The starting design is a 71-residue minibinder that lays two helices against a largely helical surface of the terminase small subunit from Rhodospirillales.

Target sequence: MAKLGARQERFCRQFVECANAAAAARAAGYSDRSSRLAGYRLLRMPRVAERIAQLQQETARSHCRDLDVLLGKLEAVFRQSCEDHQFHVAIRAVELQAKLAGMAPPRTPPALRSPLPRPSNDNDSNHNASNHQD

Starting binder sequence: SDIQLEKRADIRNTKRILRTLKEAQKILRREKREHPNAPGSEKRANRRNRRKARELYRAIKRHLKRAEAAL

Folding the sequences together gives this model.
């Protein structure tokens, strides 16, 4: 168990997606009867924990790259809209850039129906500020 | 660390968006200045866009302060 086998690698990848040890063990091919125990034991293995951290880092880097691409495309829309004197489109493009980057607008997001004192700050329960919510 | 990587990217993206928004405000002020005889509908649209830009600027600036404090 010091080296990662194929089943252990699948566990790490599944755990990064769902953050549930038993579910990740089942998805990796451990039996339903033993999946809670297997998942718990796997998380305590240093090499499994290290692999999970590596995968989490790769996911964060990929998310940053994808967001950077999307923000660049919206900046292109902004510039073209300004050249076309379509300034409402230009402002909408910046507003969408802010939403994609996880900046709460002045109004309440659907997931936070009860307004909190700081509208743009109330997404703290979602630290990844977009599609990274596990 | 992954968390620090994401926090630094958030700050970078927020600053990028603030720069873009400041450019928009500058363009809108120039349009108002250069076309004083524009139709009323265009003047109202310019005013609406400037107001929206200010609202966005305040919200994004607040986000930047929080993001920098969390780093």
């Amino acid at each position: 168990m010091a080296k990662l086998g194929a089943r252990q690698e699948r566990f790490c990848r599944q755990f990064v997606e769902c953050a549930n040890a038993a579910a990740a063990a089942r998805a990796a091919g451990y039996s339903d009867r033993s999946s809670r125990l297997a998942g718990y034991r796997l998380l305590r293995m240093p090499r499994v924990a290290e692999r999970i951290a590596q995968l989490q880092q790769e996911t964060a880097r990929s998310h940053c790259r994808d967001l950077d691409v999307l923000l660049g495309k919206l900046e292109a829309v902004f510039r073209q809209s300004c050249e076309d004197h379509q300034f409402h489109v230009a402002i909408r493009a910046v507003e969408l850039q802010a939403k994609l980057a996880g900046m709460a607008p002045p109004r309440t997001p659907p997931a936070l129906r009860s307004p909190l004192p700081r509208p743009s700050n109330d997404n703290d329960s979602n630290h990844n500020a977009s599609n990274h919510q596990d | 660390s992954d968390i620090q990587l994401e926090k630094r990217a958030d700050i970078r993206n927020t600053k990028r968006i603030l720069r873009t928004l400041k450019e928009a405000q500058k363009i809108l002020r120039r349009e108002k200045r250069e076309h004083p005889n524009a139709p009323g509908s265009e003047k109202r649209a310019n005013r609406r866009n400037r107001r929206k830009a200010r609202e966005l600027y305040r919200a994004i600036k607040r986000h930047l302060k929080r993001a920098e404090a969390a780093l």

The binder's first helix runs from target Q57 and A60, past L71 and F78, to F87. Its second helix returns along target I91, E95 and M103. All structures and changes in binding described here are computed, and none has been measured. Each round makes one mutation in the parent sequence, the best design up to that point.

## Round 1: E23P

What does E to P at position 23 do?

Prediction: The variant scores below the parent sequence. E23 forms a salt bridge with target R79, whereas the proline variant cannot be placed reliably. Proline removes the charge and tends to disrupt helices, and either effect could contribute.

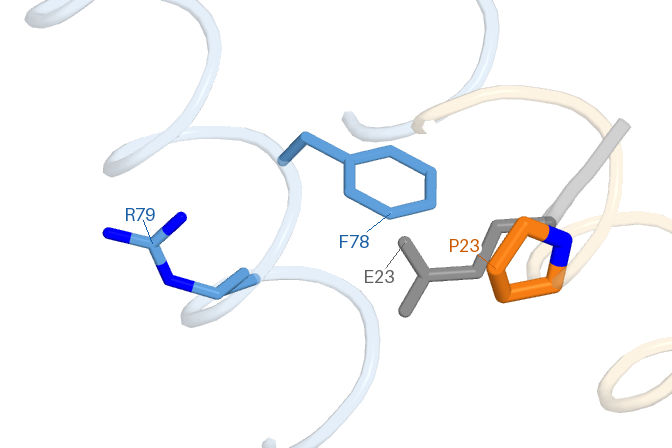
E to P at position 23, with the old side chain gray, the new one orange and target F78 and R79 blue. The close-ups each come from a single predicted structure, whose polar contacts are dashed; the text counts only contacts that most of the models share.

## Round 2: K52L

How does K to L at position 52 fare?

Prediction: Predicted affinity is lower. K52 rests against target I91, and with leucine the binding arrangement is uncertain. Lysine may suit this spot because it offers both a hydrocarbon stem for I91 and a positive tip near target E95.

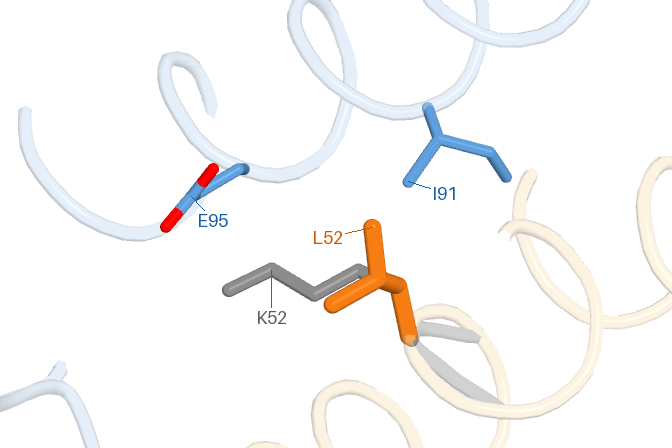
K to L at position 52, overlaid on the parent's pose beside target I91 and E95.

## Round 3: H63M

What follows from H to M at position 63?

Prediction: It underperforms in silico. Binder H63 touches target M103, but no dependable pose emerges with methionine. A flexible, nonpolar chain may be a poor substitute for the compact, polar ring.

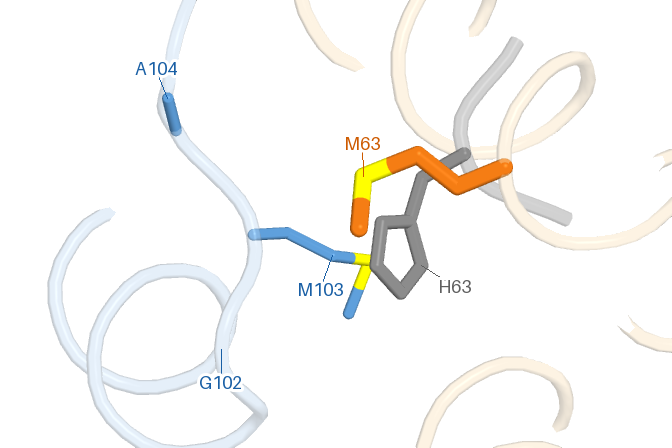
H to M at position 63, near target G102, M103 and A104.

## Round 4: I17H

What happens with I to H at position 17?

Prediction: This comes out far behind. I17 lies against target Q97, amid mostly nonpolar neighbors, and the variant has no clear placement. Histidine's polar ring may be costly to bury here.

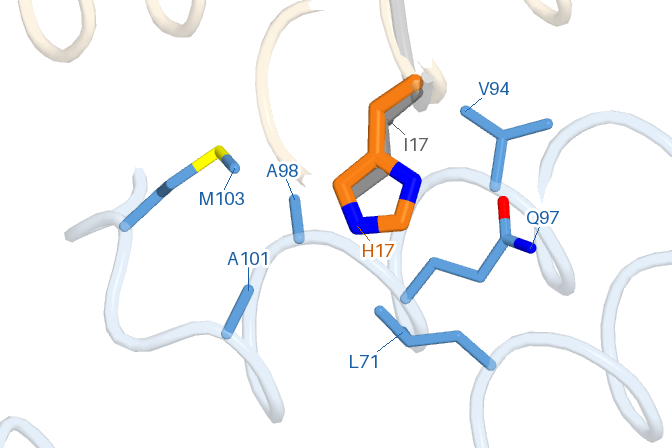
I to H at position 17, overlaid on the parent's pose among target L71, V94, Q97 and M103.

## Round 5: I17Y

And I to Y at position 17?

Prediction: Predicted affinity is much lower. Isoleucine's contact with target Q97 gives way to an unresolved pose. Tyrosine's large, rigid ring probably needs more room than this site offers.

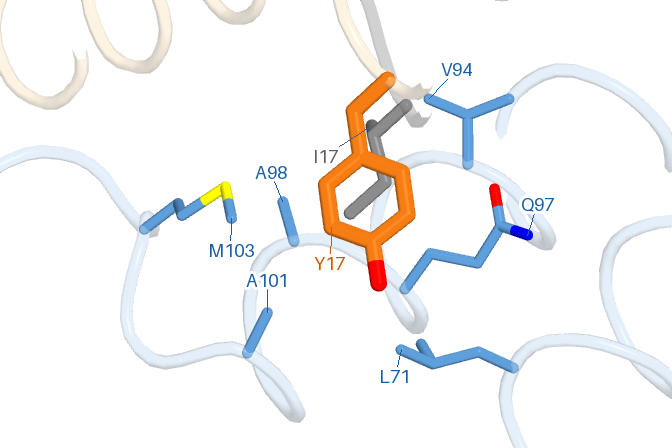
I to Y at position 17, among target L71, V94, Q97 and M103.

## Round 6: L21Y

Where does L to Y at position 21 rank?

Prediction: It scores far below the parent sequence. L21 makes a hydrophobic contact with target V94, while the tyrosine variant finds no convincing fit. The extra bulk and hydroxyl may disturb a close meeting of aliphatic side chains.

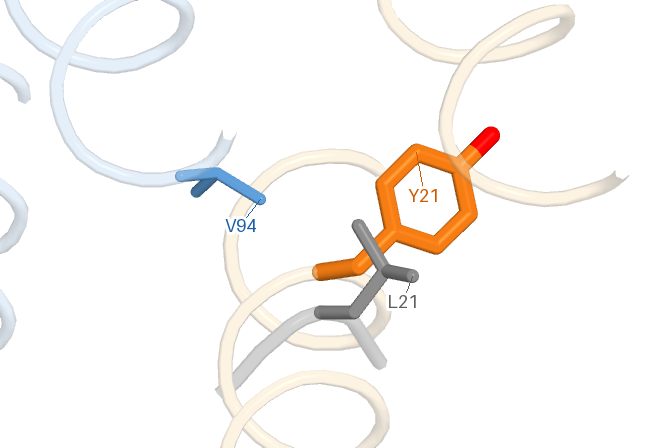
L to Y at position 21, beside target V94.

## Round 7: L28Y

What is the effect of L to Y at position 28?

Prediction: The variant comes out behind. L28 sits against target F87, and the complex is uncertain after the mutation. Aromatic rings can pair well, but tyrosine's shape may be awkward here.

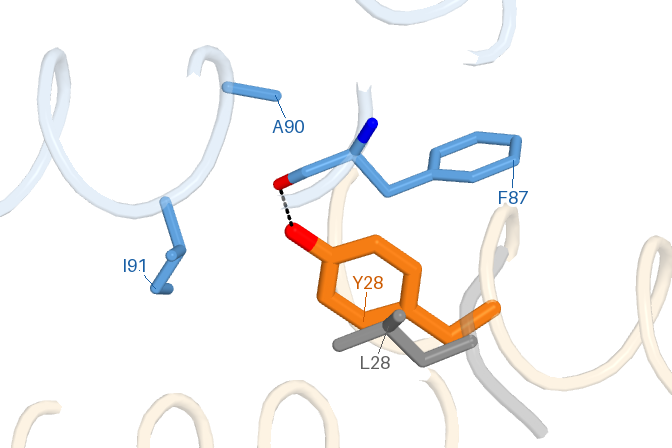
L to Y at position 28, with target F87, A90 and I91.

## Round 8: L56R

How does L to R at position 56 compare?

Prediction: Predicted affinity is lower. L56 leans on target E95, so arginine might seem a natural partner, yet there is no trustworthy pose to support a salt bridge. Leucine's packing may matter more than an opposite charge.

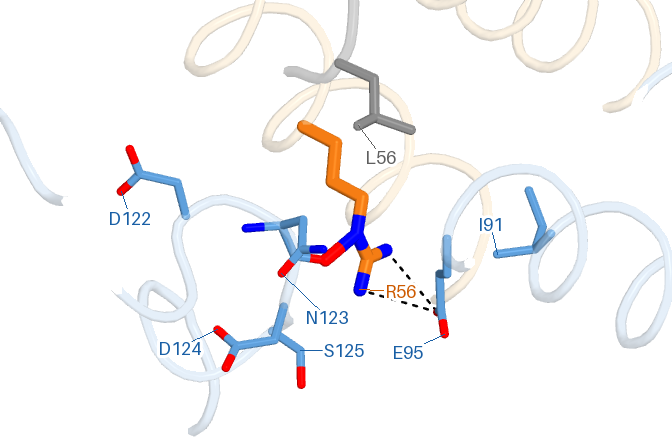
L to R at position 56, with target I91, E95 and D122 through S125.

## Round 9: I17K

What does I to K at position 17 bring?

Prediction: It scores below the parent sequence. What replaces isoleucine's contact with target Q97 is unclear, since the pose is unsettled. Burying a charge is probably unfavorable, though lysine's flexibility may explain why it costs less than either ring.

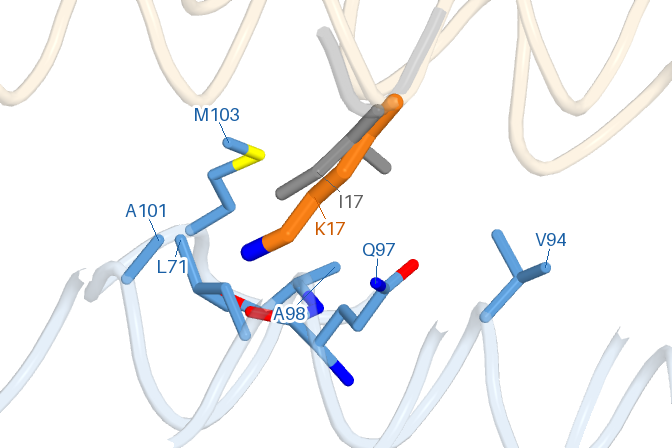
I to K at position 17, overlaid on the parent's pose among target L71, V94, Q97 and M103.

## Round 10: L28A

What comes of L to A at position 28?

Prediction: The variant underperforms badly in silico. It has no reliable pose, and alanine is probably too short to reach target F87 as leucine does. Together with the tyrosine result, this suggests that both size and shape matter.

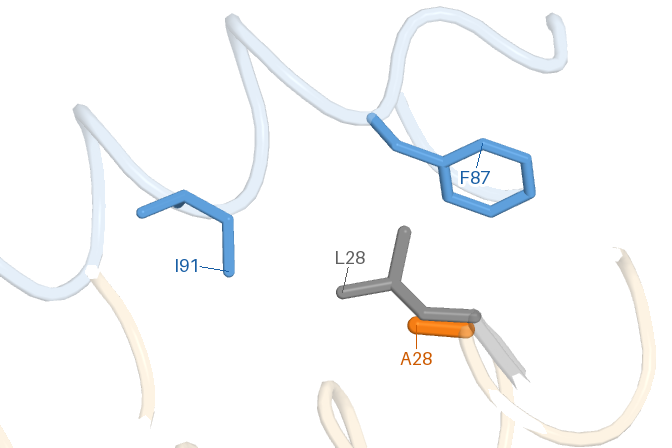
L to A at position 28, with target F87 and I91.

## Round 11: R66S

How does R to S at position 66 turn out?

Prediction: The two designs score about level. Neither side chain keeps a lasting contact with the target, which may explain the indifference. The starting design remains the parent sequence.

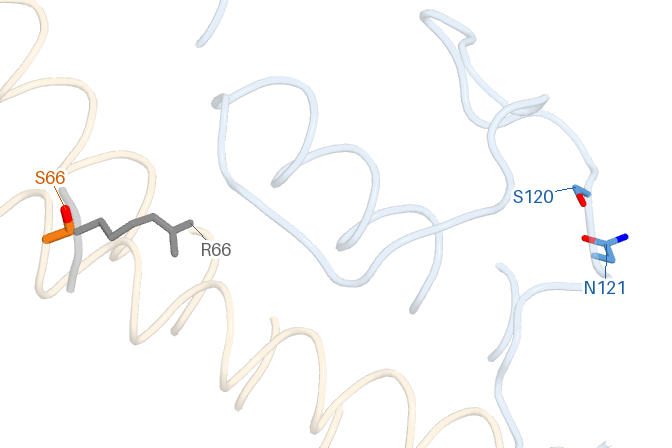
R to S at position 66, with target S120 and N121.

## Round 12: H63F

What does H to F at position 63 do?

Prediction: Predicted affinity is much lower. Histidine meets target M103, whereas the phenylalanine variant cannot be positioned with confidence. A ring alone seems insufficient, and histidine's smaller size or polarity may count.

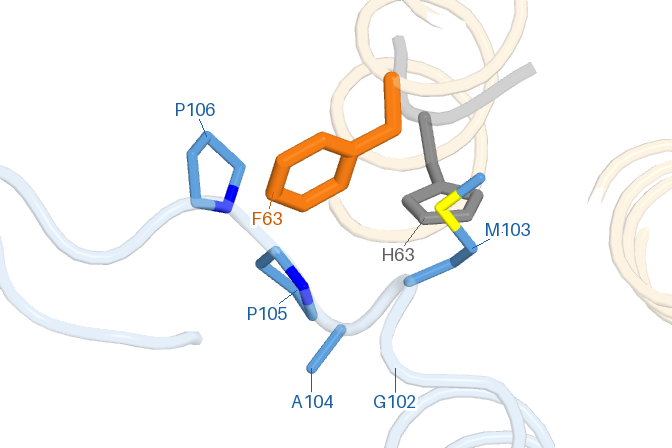
H to F at position 63, beside target G102 through P106.

## Round 13: E6L

How does E to L at position 6 fare?

Prediction: It comes out far ahead. Both side chains touch target A60, and binder L5 now joins them there. Leucine plausibly suits alanine's methyl group better than a charged glutamate does. The mutation enters the parent sequence.

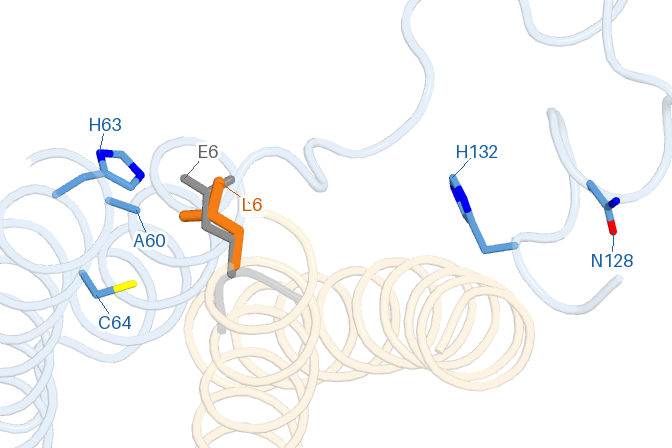
E to L at position 6, with the target's A60, H63 and C64.

## Round 14: H63Y

What happens with H to Y at position 63?

Prediction: The variant scores far below the new parent sequence. Tyrosine keeps the contact with target M103. Elsewhere, binder E31 gains a hydrogen bond to target H85, while binder L5 loses target A60. The larger ring may shift the whole binder, though these contacts hardly explain so large a drop. Histidine stays.

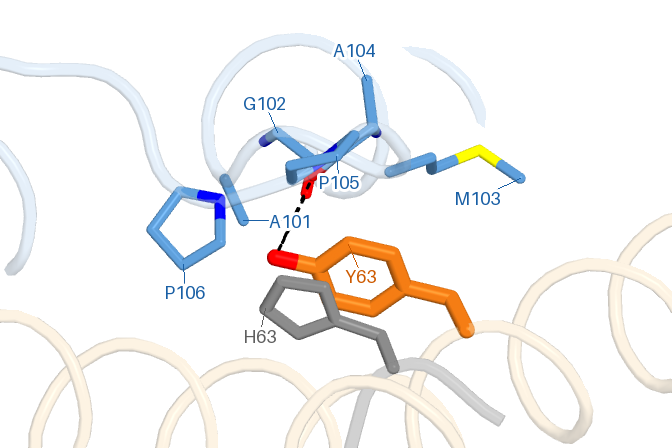
H to Y at position 63, beside target A101 through P106.

## Round 15: I11V

Where does I to V at position 11 rank?

Prediction: It outperforms the parent sequence in silico. Neither isoleucine nor the smaller valine consistently touches the target, so the contacts leave the gain unexplained. V11 is carried forward with L6.

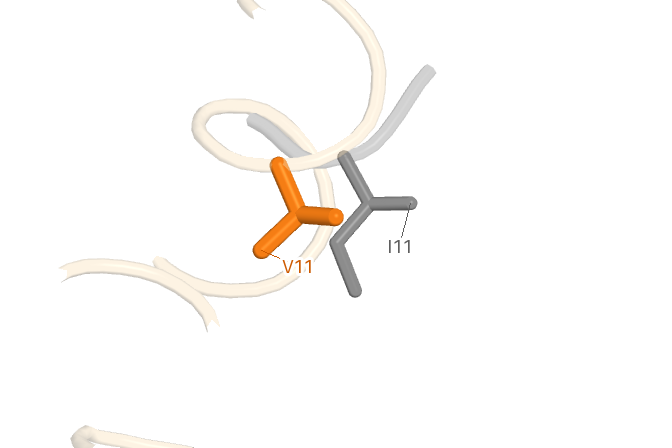
I to V at position 11, with no target residue near enough to draw.

## Round 16: E31Q

What follows from E to Q at position 31?

Prediction: Predicted affinity is lower, and E31 is retained. Both residues lie against target F87. Their similar shapes suggest that the negative charge is useful, but the contacts do not show why.

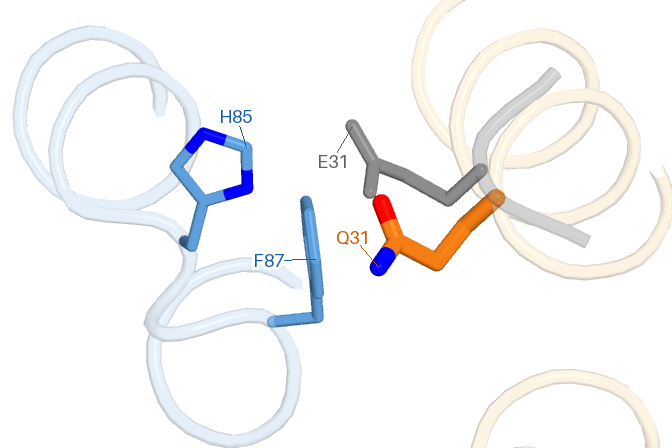
E to Q at position 31, with target H85 and F87.

## Round 17: D2A

What is the effect of D to A at position 2?

Prediction: This scores above the parent sequence. In that parent, D2 touches target Q56, whereas alanine meets both Q56 and Q57. Binder L5 trades target A60 for Q57, and binder R16 loses its salt bridge to target D68. Alanine's small size and preference for helices may help this end settle. A2 joins L6 and V11 in the parent sequence.

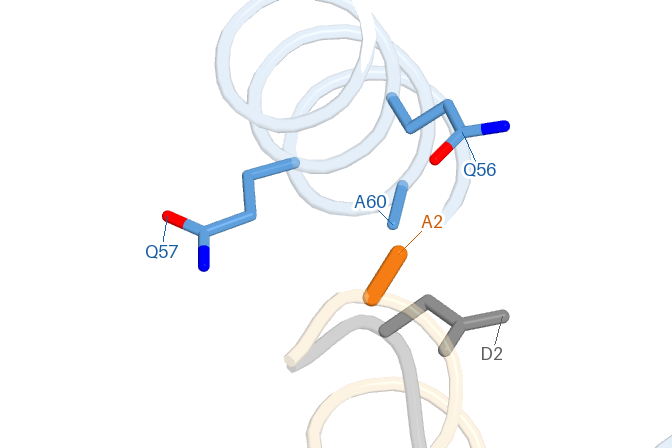
D to A at position 2, with target Q56, Q57 and A60.

## Round 18: H63F

How does H to F at position 63 fare in this parent sequence?

Prediction: It comes out behind, so histidine remains. Phenylalanine reaches target G102 as well as M103. Binder L5 regains target A60, binder R16 again pairs with target D68, and binder L56 meets target V94, while binder E23 loses target F78. The added contacts bring no predicted benefit, perhaps because histidine's size or polarity matters more.

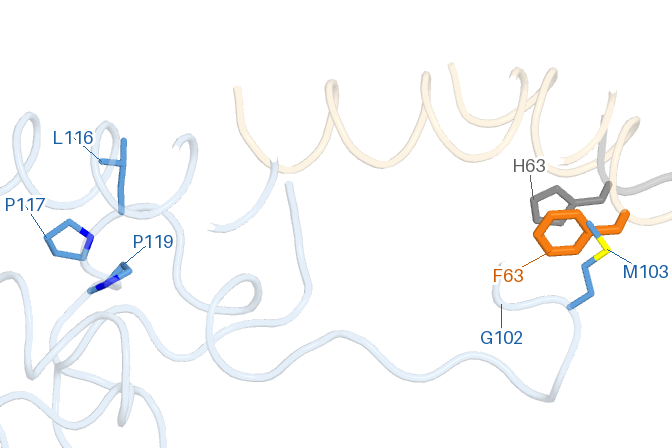
H to F at position 63, with target G102, M103, L116, P117 and P119.

## The resulting design

The best design combines D to A at position 2, E to L at position 6 and I to V at position 11. It scores far above the start, and its interface is modelled with confidence.

Final binder sequence: SAIQLLKRADVRNTKRILRTLKEAQKILRREKREHPNAPGSEKRANRRNRRKARELYRAIKRHLKRAEAAL

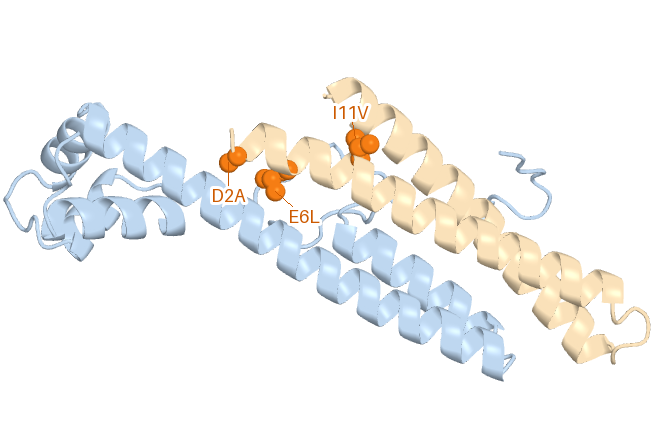
The whole final complex, with the target pale blue, the binder pale orange and side chains that differ from the start as orange spheres.

## What does this target want from a binder?

The predictions favor an aliphatic face along the binder's first helix: L6 on target A60, I17 on L71 and Q97, L21 on V94, and L28 on F87 and I91. Leucine at position 6 gives the largest predicted gain. Alanine is preferred to aspartate at binder position 2, and valine to isoleucine at position 11, which has no steady partner on the target.

On the second helix, they favor keeping K52, which in the final model touches target I91 and forms a salt bridge with E95, along with nonpolar L56 against target E95 and compact, polar H63 against target M103. Binder E31, beside target F87, does better charged than as glutamine.

In the binder, the predictions argue against rings or lysine at 17, tyrosine at 21 or 28, alanine at 28, proline at 23, leucine at 52, arginine at 56, and methionine or larger rings at 63.